# Tuning a minibinder against deoxyribose-phosphate aldolase

The target, deoxyribose-phosphate aldolase from Methanocella arvoryzae: MENRDIARLIDHTLLRPDATQEDIEKLCAEAVEYGFASVCTATCWTSFVREYLDAHNSPVKVCSVVGFPFGSALTDAKREETWDAVEYGADEIDMVINVGYLRSGMLDLFEKDIRTVVKVSGSAAVKVIIETCYLTDEQKVLAARTAKKCGAAFVKTSTGYGPSGARLEDVRLIREAVPDILIKASGGIRTYEQAKAFTEAGASRIGTSSGIAIVTGARGESSY

The starting 63-residue minibinder: VEMTPLEARNEEHFAKFAEAYKGSTDPEELKTVAYYRWRRNKRLRGENQYDVEEFERLYRASQ

Predicted complex (target, then binder):
């Protein structure tokens, strides 16, 4: 895989709570220049990102996070946030599971939370962030299977705000347990070698704020 | 008046959303569809404000 080929798998991400419109505009410009898969932001920026990409006739997707990063927002709040994000132009929705419901064994509420978001997303693809750092392997499998059952397009490993991020073992575990779901690896992926390893493990998308470094840093420096 | 590209996308998304609930007999699901249809219809008329109490009155009247 050439460095440029991996750009098409990158969700170019800025989720810092202090991000300004100028920061988001730069993010969009970078995604257009490098041909990244998407621009991934909080829902308050969805309309701005949609307008920017359309003004540039860009095929880059608009990805918006929902219930992010804690996942503990009410299901009805996630539903409304999802609806609004799609209405303002999101192509993809990255929702965070309710980790507390899963860890409490409240599986009906856990599933309803995911299903509610998927059902209001329309044509937008849903990625379900399971936040692997808080889960046992058994819980990771259950969450991934529930996401698939609910109609999610992807399972996404991590918010990037937990104690740890993406792990190769977790990507392999999810792929084995749910072979027909797509996987987004996110959290702590900063180099071409890391991103390539995650794609080889089974990830179809890479969530990172280091997209430029990943694409450019590997073009002649792979010998390091 | 031509639909903007975003309005056209939103009609596609609404159609997929409504199809996902097709055949439901769950009163909560039916009310959810009615709510977003009402909200969509207001937006198509150029109205950006909605009052949940207005929806509730209209919905009860339609039952």
């Amino acid at each position: 895989m050439e460095n440029r080929d991996i750009a098409r798998l990158i969700d170019h991400t800025l989720l810092r709570p202090d991000a300004t419109q100028e920061d988001i505009e730069k993010l969009c410009a970078e995604a257009v220049e490098y041909g990244f898969a998407s621009v991934c932001t909080a829902t308050c920026w969805t309309s701005f990102v949609r307008e920017y990409l359309d003004a540039h006739n860009s095929p880059v997707k608009v990805c918006s996070v929902v219930g992010f990063p804690f996942g503990s927002a009410l299901t009805d709040a996630k539903r409304e946030e999802t609806w609004d994000a799609v209405e303002y132009g999101a192509d993809e929705i990255d929702m965070v599971i309710n980790v507390g419901y899963l860890r409490s064994g409240m599986l009906d509420l856990f599933e309803k939370d995911i299903r509610t978001v998927v059902k209001v997303s329309g044509s937008a693809a849903v990625k379900v962030i399971i936040e692997t750092c808080y889960l046992t392997d058994e819980q990771k499998v259950l969450a991934a299977r529930t996401a698939k059952k609910c109609g999610a397009a992807f399972v996404k490993t991590s918010t990037g705000y937990g104690p740890s991020g993406a792990r190769l073992e977790d990507v392999r575990l999810i792929r084995e347990a749910v072979p027909d779901i797509l996987i987004k690896a996110s959290g702590g992926i900063r180099t071409y070698e890391q991103a390539k390893a995650f794609t080889e493990a089974g990830a179809s998308r890479i969530g990172t704020s280091s997209g430029i470094a990943i694409v450019t840093g590997a073009r002649g420096e792979s010998s390091y | 008046v031509e639909m903007t590209p975003l309005e056209a996308r939103n009609e596609e998304h609404f159609a997929k959303f409504a199809e996902a609930y097709k055949g439901s007999t769950d009163p909560e699901e039916l009310k959810t569809v009615a709510y977003y249809r009402w909200r969509r219809n207001k937006r198509l008329r150029g109205e950006n404000q909605y009052d949940v109490e207005e929806f509730e009155r209209l919905y009860r009247a339609s039952q």

The site is mostly helical. Target Trp83, Val86 and Val120 offer a hydrophobic patch, bordered by acidic Glu80, Asp84 and Glu87 and basic Arg79, Lys112 and Lys119. The binder meets it with helices 1 and 2.

All structures and binding changes here are computed by a model, not measured. Each mutant is made from the running best, initially the starting design. Residues belong to the binder unless marked as the target's.

## Leu6 to Ile, His13 to Ile, Lys16 to Asn, Glu28 to Tyr

Problem: Relative to the running best, is this mutant predicted to bind more tightly or more loosely?

Solution: More loosely, with no reliable placement on the target. In helix 1, His13 rests against target Val86 and hydrogen-bonds to the backbone of target Ser123. In helix 2, Glu28 pairs with target Lys112. An isoleucine side chain cannot hydrogen-bond and tyrosine is uncharged, so either change may contribute.

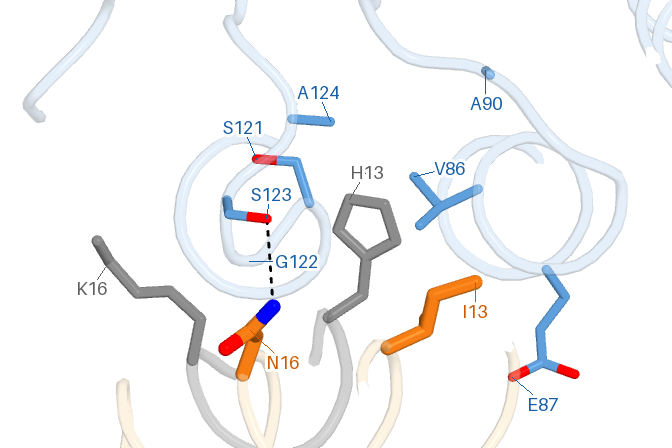
His13 to Ile and Lys16 to Asn near target Val86, Gly122 and Ser123, with old side chains gray, new ones orange and target residues blue. In every panel, a dashed line is a polar contact in that particular model; some don't hold up in repeat predictions, and the text doesn't count them.

## Glu12 to Ser, His13 to Met, Tyr35 to Thr, Arg43 to Tyr

Problem: For predicted binding, is this mutant an upgrade or a downgrade?

Solution: A large downgrade, and its pose is uncertain. Besides replacing His13, it removes two helix 2 partners of the target's acids: Tyr35, which hydrogen-bonds to target Glu80, and Arg43, which forms a salt bridge with target Glu87.

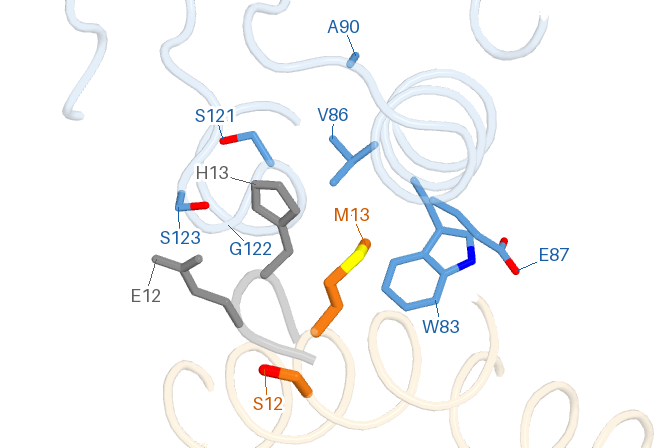
His13 to Met and Glu12 to Ser near target Trp83, Val86 and Ser123.

## Phe14 to Ile, Tyr36 to Phe, Arg39 to Tyr

Problem: Do these substitutions reduce predicted binding?

Solution: Yes, and no dependable complex emerges. Phe14 lies against target Trp83, Tyr36 hydrogen-bonds to target Arg79 and Glu80, and Arg39 bridges target Glu80, Asp84 and Glu87. Losing a hydroxyl and a positive charge probably suits this acidic stretch poorly.

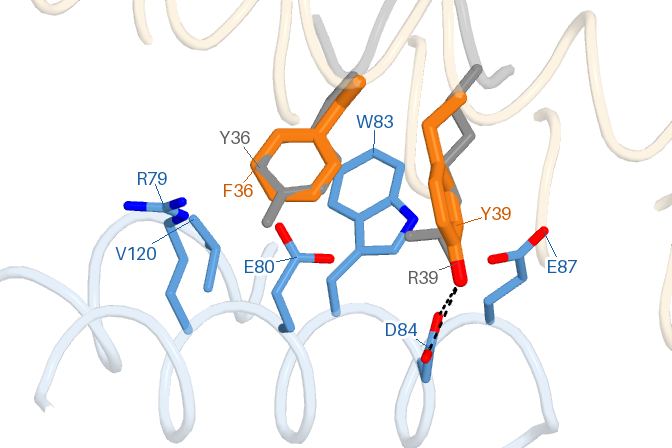
Tyr36 to Phe and Arg39 to Tyr near target Arg79, Glu80 and Asp84.

## Leu6 to Phe, Phe17 to Leu

Problem: Might this helix 1 mutant be expected to bind more poorly?

Solution: No; it should bind far better, and it becomes the running best. Phe6 settles against target Tyr88, which Leu6 only grazed, while Leu17 keeps the contacts with target Trp83 and Val120. His13 gains hydrogen bonds to target Glu87 and the backbone of target Val120, perhaps because the smaller leucine makes room. The gain comes although Arg9 loses its salt bridge to target Asp91 and Phe14 eases off target Trp83.

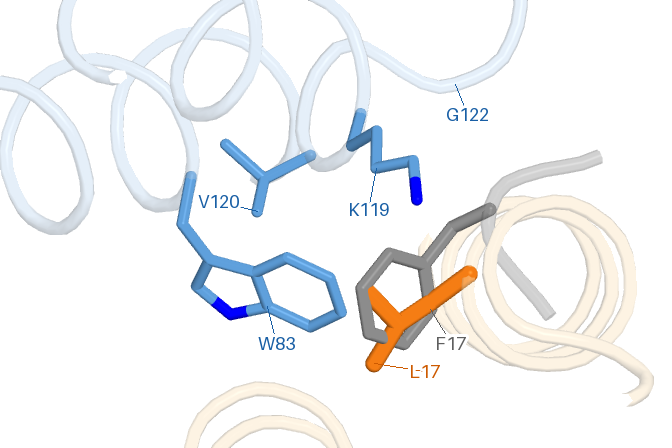
Phe17 to Leu near target Trp83 and Val120.

## Arg9 to Val, Phe14 to Tyr, Glu28 to Trp

Problem: What's the computed binding verdict on these substitutions?

Solution: Unfavorable: much weaker predicted binding. Tyr14 meets target Trp83, and Trp28 trades a salt bridge for packing against target Arg79, Lys112 and Thr116. But Val9 hardly reaches the target, the binder shifts, and Asn10 loses its hold on target Glu87. New packing does not guarantee a better interface.

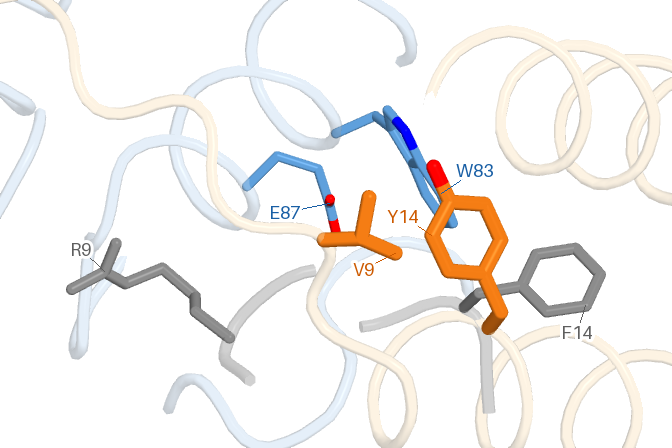
Arg9 to Val and Phe14 to Tyr near target Trp83 and Glu87, with the old binder laid onto the new pose.

## Phe6 to Met, Arg9 to Met, Glu28 to Lys

Problem: Is this mutant predicted to be the better binder?

Solution: No, it is predicted far worse, with no trustworthy pose. The ring that meets target Tyr88 is gone, and position 28 now carries the same charge as its former partner, target Lys112, which may repel it.

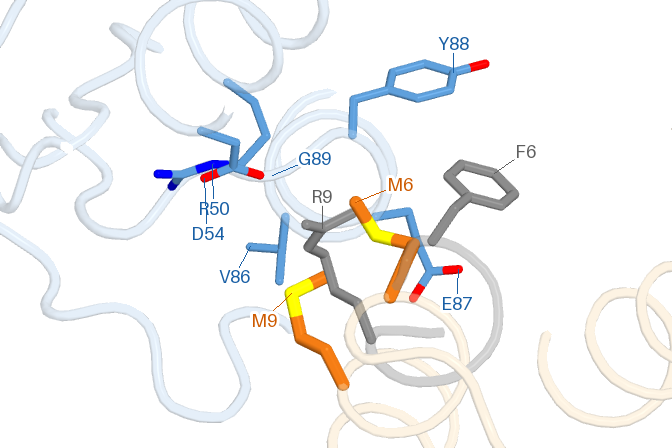
Arg9 to Met and Phe6 to Met near target Arg50, Tyr88 and Gly89.

## Arg9 to Ile, Leu17 to Ile

Problem: Is this mutant modelled as a tighter or a looser binder?

Solution: Far looser, and its contacts are unresolved. Arg9 lies against target Gly89, and Leu17 against target Trp83 and Val120. Isoleucine branches close to the backbone, which may hinder packing or strain helix 1.

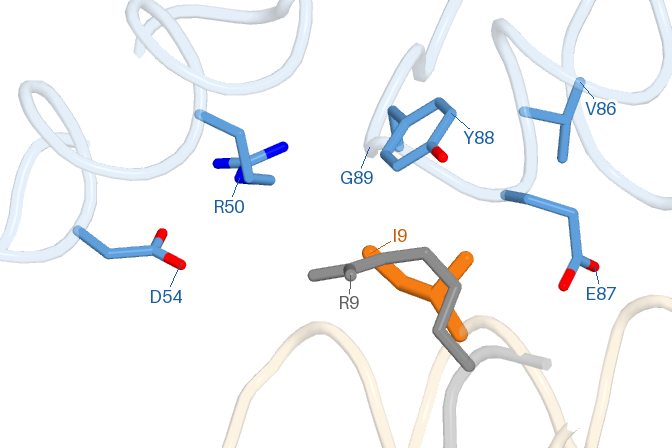
Arg9 to Ile near target Arg50, Asp54 and Gly89.

## His13 to Trp, Arg39 to His

Problem: Is this pair a predicted upgrade or downgrade?

Solution: A steep downgrade, without a convincing placement. His13 fits among target Trp83, Val86 and Glu87, where tryptophan may be too bulky. At position 39, a short, mostly neutral histidine is unlikely to replace arginine's salt bridges to target Glu80 and Asp84.

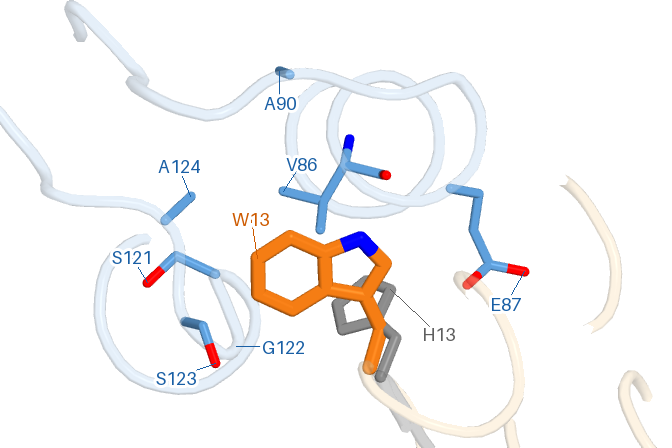
His13 to Trp near target Val86 and Glu87, with the mutant laid onto the earlier pose.

## Glu28 to Gln, Tyr36 to Trp

Problem: Do these helix 2 substitutions reduce modelled binding?

Solution: Yes, sharply, leaving the pose in doubt. Glutamine lacks the charge that pairs with target Lys112. Tryptophan is bulkier than Tyr36 and may be unable to reproduce its hydrogen bonds to target Arg79 and Glu80.

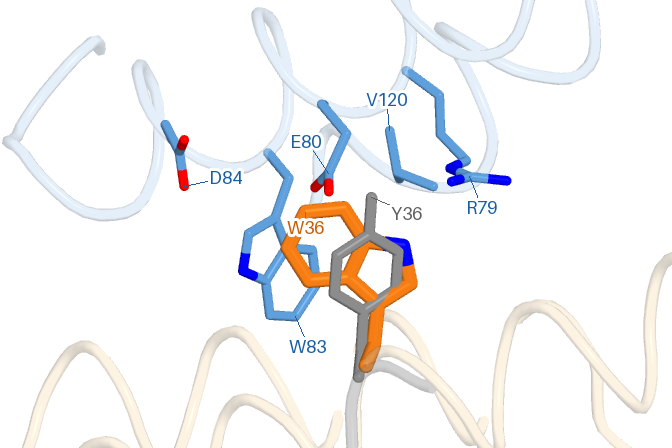
Tyr36 to Trp near target Arg79, Glu80 and Trp83, with the mutant laid onto the earlier pose.

## Glu12 to Tyr, Leu17 to Gln

Problem: Might this mutant be expected to bind more poorly?

Solution: Yes, much poorer binding is expected, and no clear pose is found. Glu12 only brushes target Ser123, so the likelier cause is a polar glutamine facing hydrophobic target Trp83 and Val120, though the two substitutions are not separated.

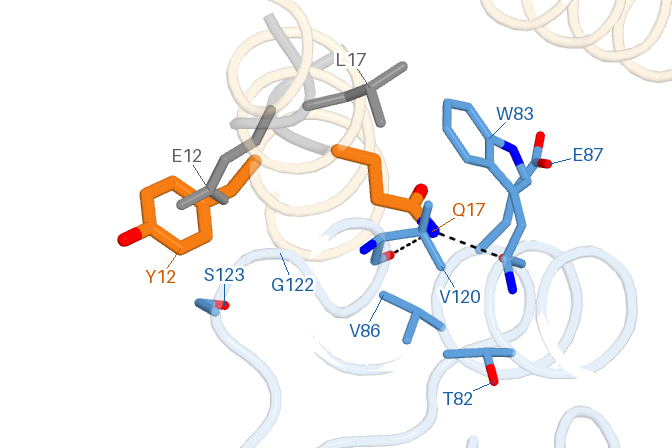
Leu17 to Gln and Glu12 to Tyr near target Trp83, Val120 and Ser123.

## Tyr21 to Arg, Glu28 to Gln, Tyr36 to Leu

Problem: Is this mutant predicted to bind better?

Solution: No, far worse, and it cannot be placed reliably. Tyr21 in helix 1 leans on target Lys119, which could repel arginine. The other substitutions remove the charge facing target Lys112 and the hydroxyl-bearing ring at target Arg79, Glu80 and Trp83.

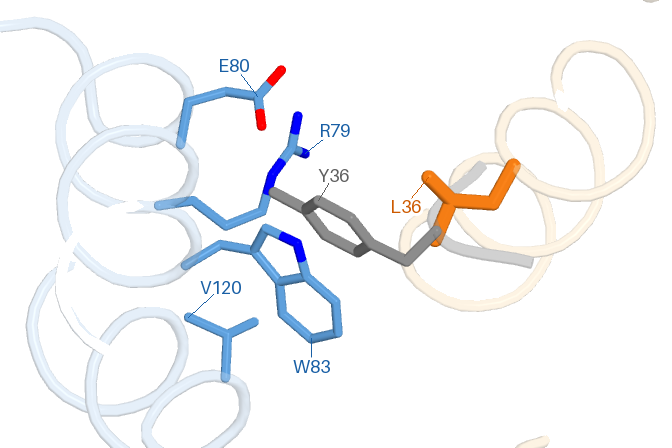
Tyr36 to Leu near target Arg79, Glu80 and Trp83, with the mutant laid onto the earlier pose.

## Asn10 to Arg, Tyr50 to Phe

Problem: What's the binding verdict on this pair?

Solution: Unfavorable: weaker predicted binding. In helix 1, Arg10 gains a salt bridge to target Glu87 but gives up asparagine's hydrogen bonds to that residue, including one to its backbone. In a loop, Phe50 loses tyrosine's faint contact with target Asp84.

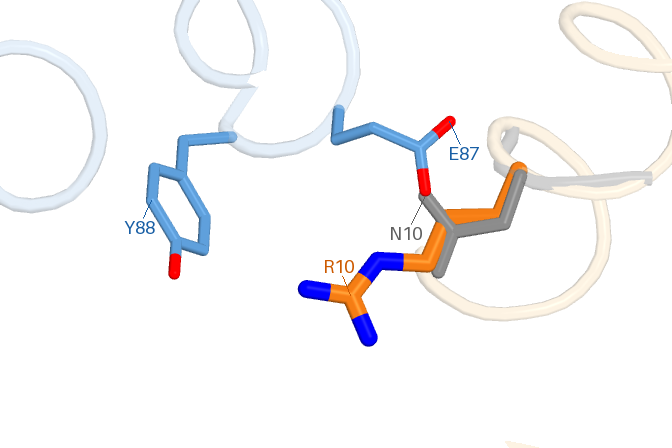
Asn10 to Arg near target Glu87 and Tyr88.

## Asn10 to Arg, Tyr50 to Phe, Phe55 to Trp, Leu58 to Glu

Problem: Is this mutant predicted to be tighter or looser than the running best?

Solution: Looser. Here Arg10 makes both the salt bridge and the backbone hydrogen bond with target Glu87, and Phe14 regains target Trp83. Positions 55 and 58 in helix 3 have no lasting target contact before or after. The contacts do not explain the loss.

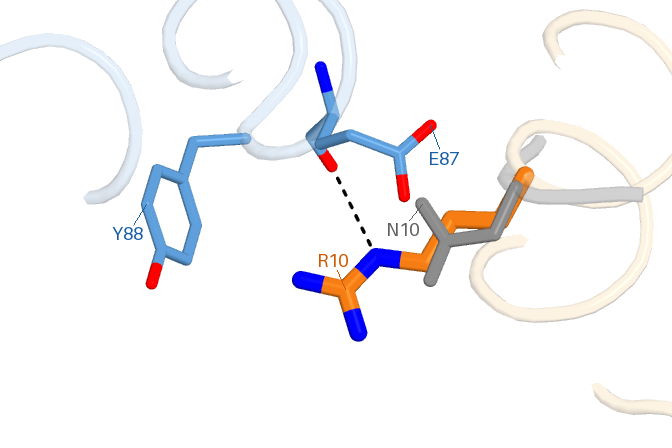
Asn10 to Arg beside target Glu87 and Tyr88.

## Asn10 to Arg, Lys22 to Ala, Glu29 to Asp

Problem: For computed binding, is this an upgrade or a downgrade?

Solution: A large downgrade. Asp29 in helix 2 keeps the salt bridge to target Lys119, and loop position 22 stays off the interface. Arg10 pairs with target Glu87 while Arg43 loses that pairing, so the arginines may compete in this mutant.

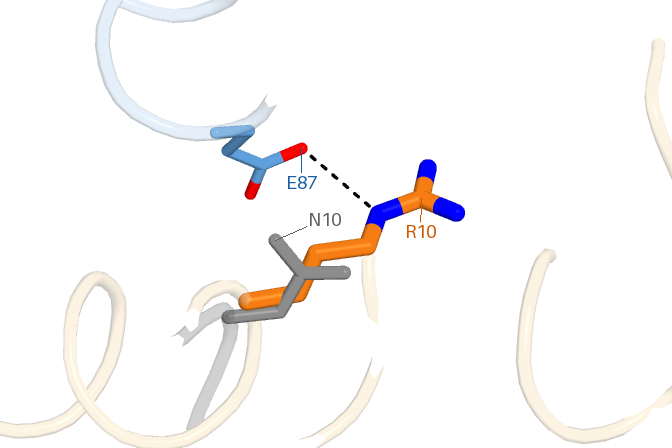
Asn10 to Arg near target Glu87.

## Phe6 to Leu, Asn10 to Gln, Phe14 to Gln, Tyr50 to Phe

Problem: Do these substitutions reduce predicted binding?

Solution: No, they increase it, and all are carried forward. Gln10 keeps the backbone hydrogen bond to target Glu87, Gln14 lies against target Trp83 where Phe14 only skimmed it, and Arg9 regains target Asp91. Together these may outweigh lost packing, including that of position 6 on target Tyr88 and Leu17 on target Val120.

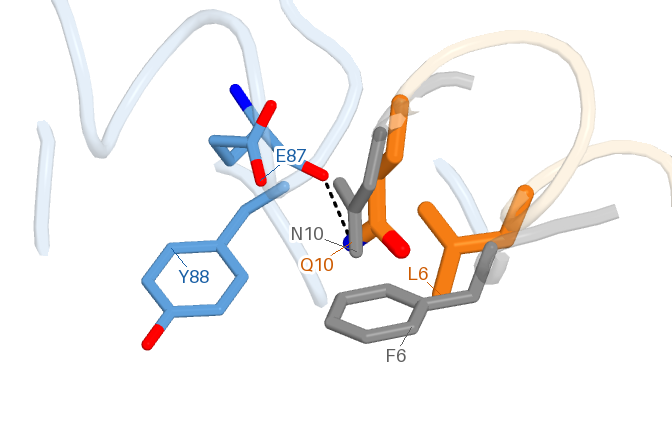
Asn10 to Gln and Phe6 to Leu near target Glu87 and Tyr88.

## Gln10 to Arg, Ala18 to Leu, Thr32 to Ile

Problem: Might this mutant be expected to bind more poorly?

Solution: No; it should bind better, and it becomes the running best. Arg10 adds a salt bridge to target Glu87 while keeping the backbone hydrogen bond. In helix 2, Ile32 presses against target Arg79, which threonine scarcely reached; Leu18 in helix 1 makes no stable target contact. Arg10 also appears in losing mutants, so its value may depend on the surrounding sequence.

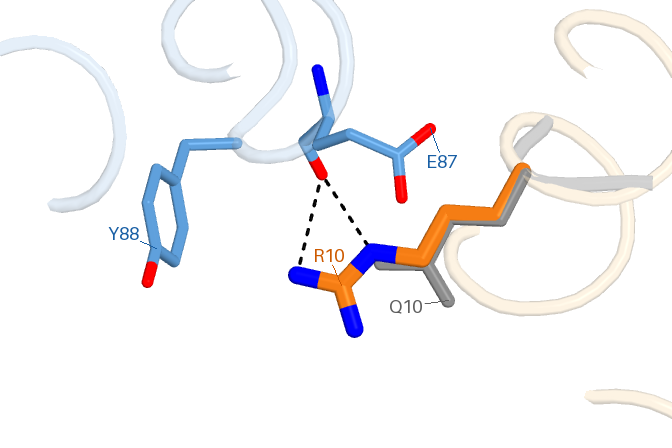
Gln10 to Arg near target Glu87 and Tyr88.

## His13 to Met, Tyr36 to Leu

Problem: What's the binding verdict on these substitutions?

Solution: Unfavorable: much weaker predicted binding, with no settled pose. Both original rings touch target Trp83 while making hydrogen bonds, His13 to target Glu87 and Val120, and Tyr36 to target Arg79 and Glu80. Hydrophobic bulk alone seems a poor replacement.

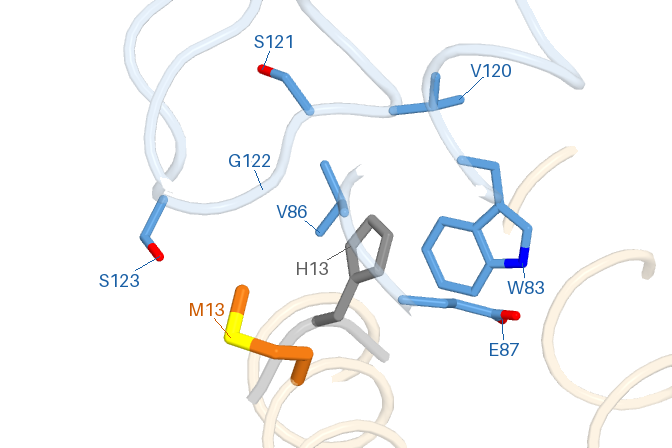
His13 to Met near target Trp83, Glu87 and Val120.

## Glu12 to Arg, Tyr21 to Phe, Ser62 to Ala

Problem: Is this mutant predicted to be the better binder?

Solution: No, it is predicted far worse, and its placement is uncertain. Glu12 now hydrogen-bonds to target Ser123, a bond arginine may disrupt. Phenylalanine could plausibly still lean on target Lys119, and Ser62 in helix 3 is off the interface, so the contacts hardly explain so large a loss.

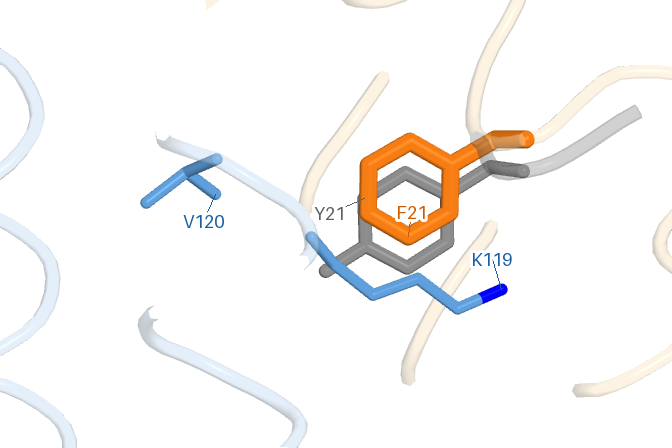
Tyr21 to Phe near target Lys119 and Val120.

## What this target wants

The overall best design: VEMTPLEARREEHQAKLLEAYKGSTDPEELKIVAYYRWRRNKRLRGENQFDVEEFERLYRASQ

It carries Asn10 to Arg, Phe14 to Gln, Phe17 to Leu, Ala18 to Leu, Thr32 to Ile and Tyr50 to Phe. It is predicted to bind far better than the start, with a confidently modelled interface.

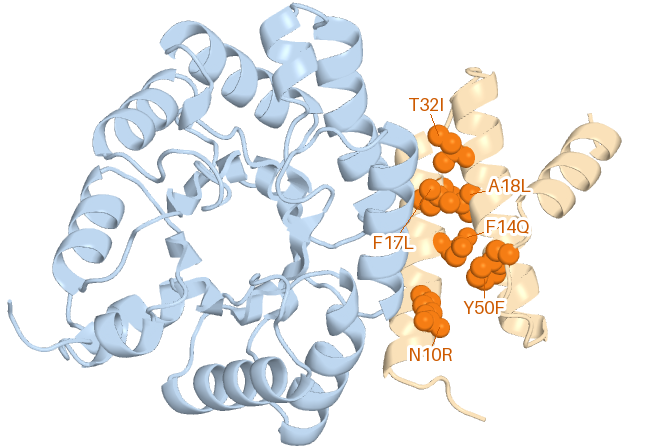
The final complex, with the target pale blue, the binder pale orange and side chains that differ from the start as orange spheres.

Because substitutions always come in groups, lessons about single positions are inferences. Around target Trp83, the predictions favor His13 and Tyr36, rings that both pack and hydrogen-bond, alongside Leu17 and Gln14. Along target Glu80, Asp84 and Glu87, they favor Tyr35, positive Arg39 and Arg43, and a polar side chain at position 10 that reaches the backbone of target Glu87. At the basic edge, they favor acidic Glu28 and Glu29 opposite target Lys112 and Lys119, with Ile32 against target Arg79 and Tyr21 against target Lys119.

The predictions disfavor mutants that replace His13 or Tyr36, remove the charge at positions 9, 28 or 39, or put isoleucine or glutamine at position 17. An added salt bridge or larger ring is not enough when existing contacts are lost.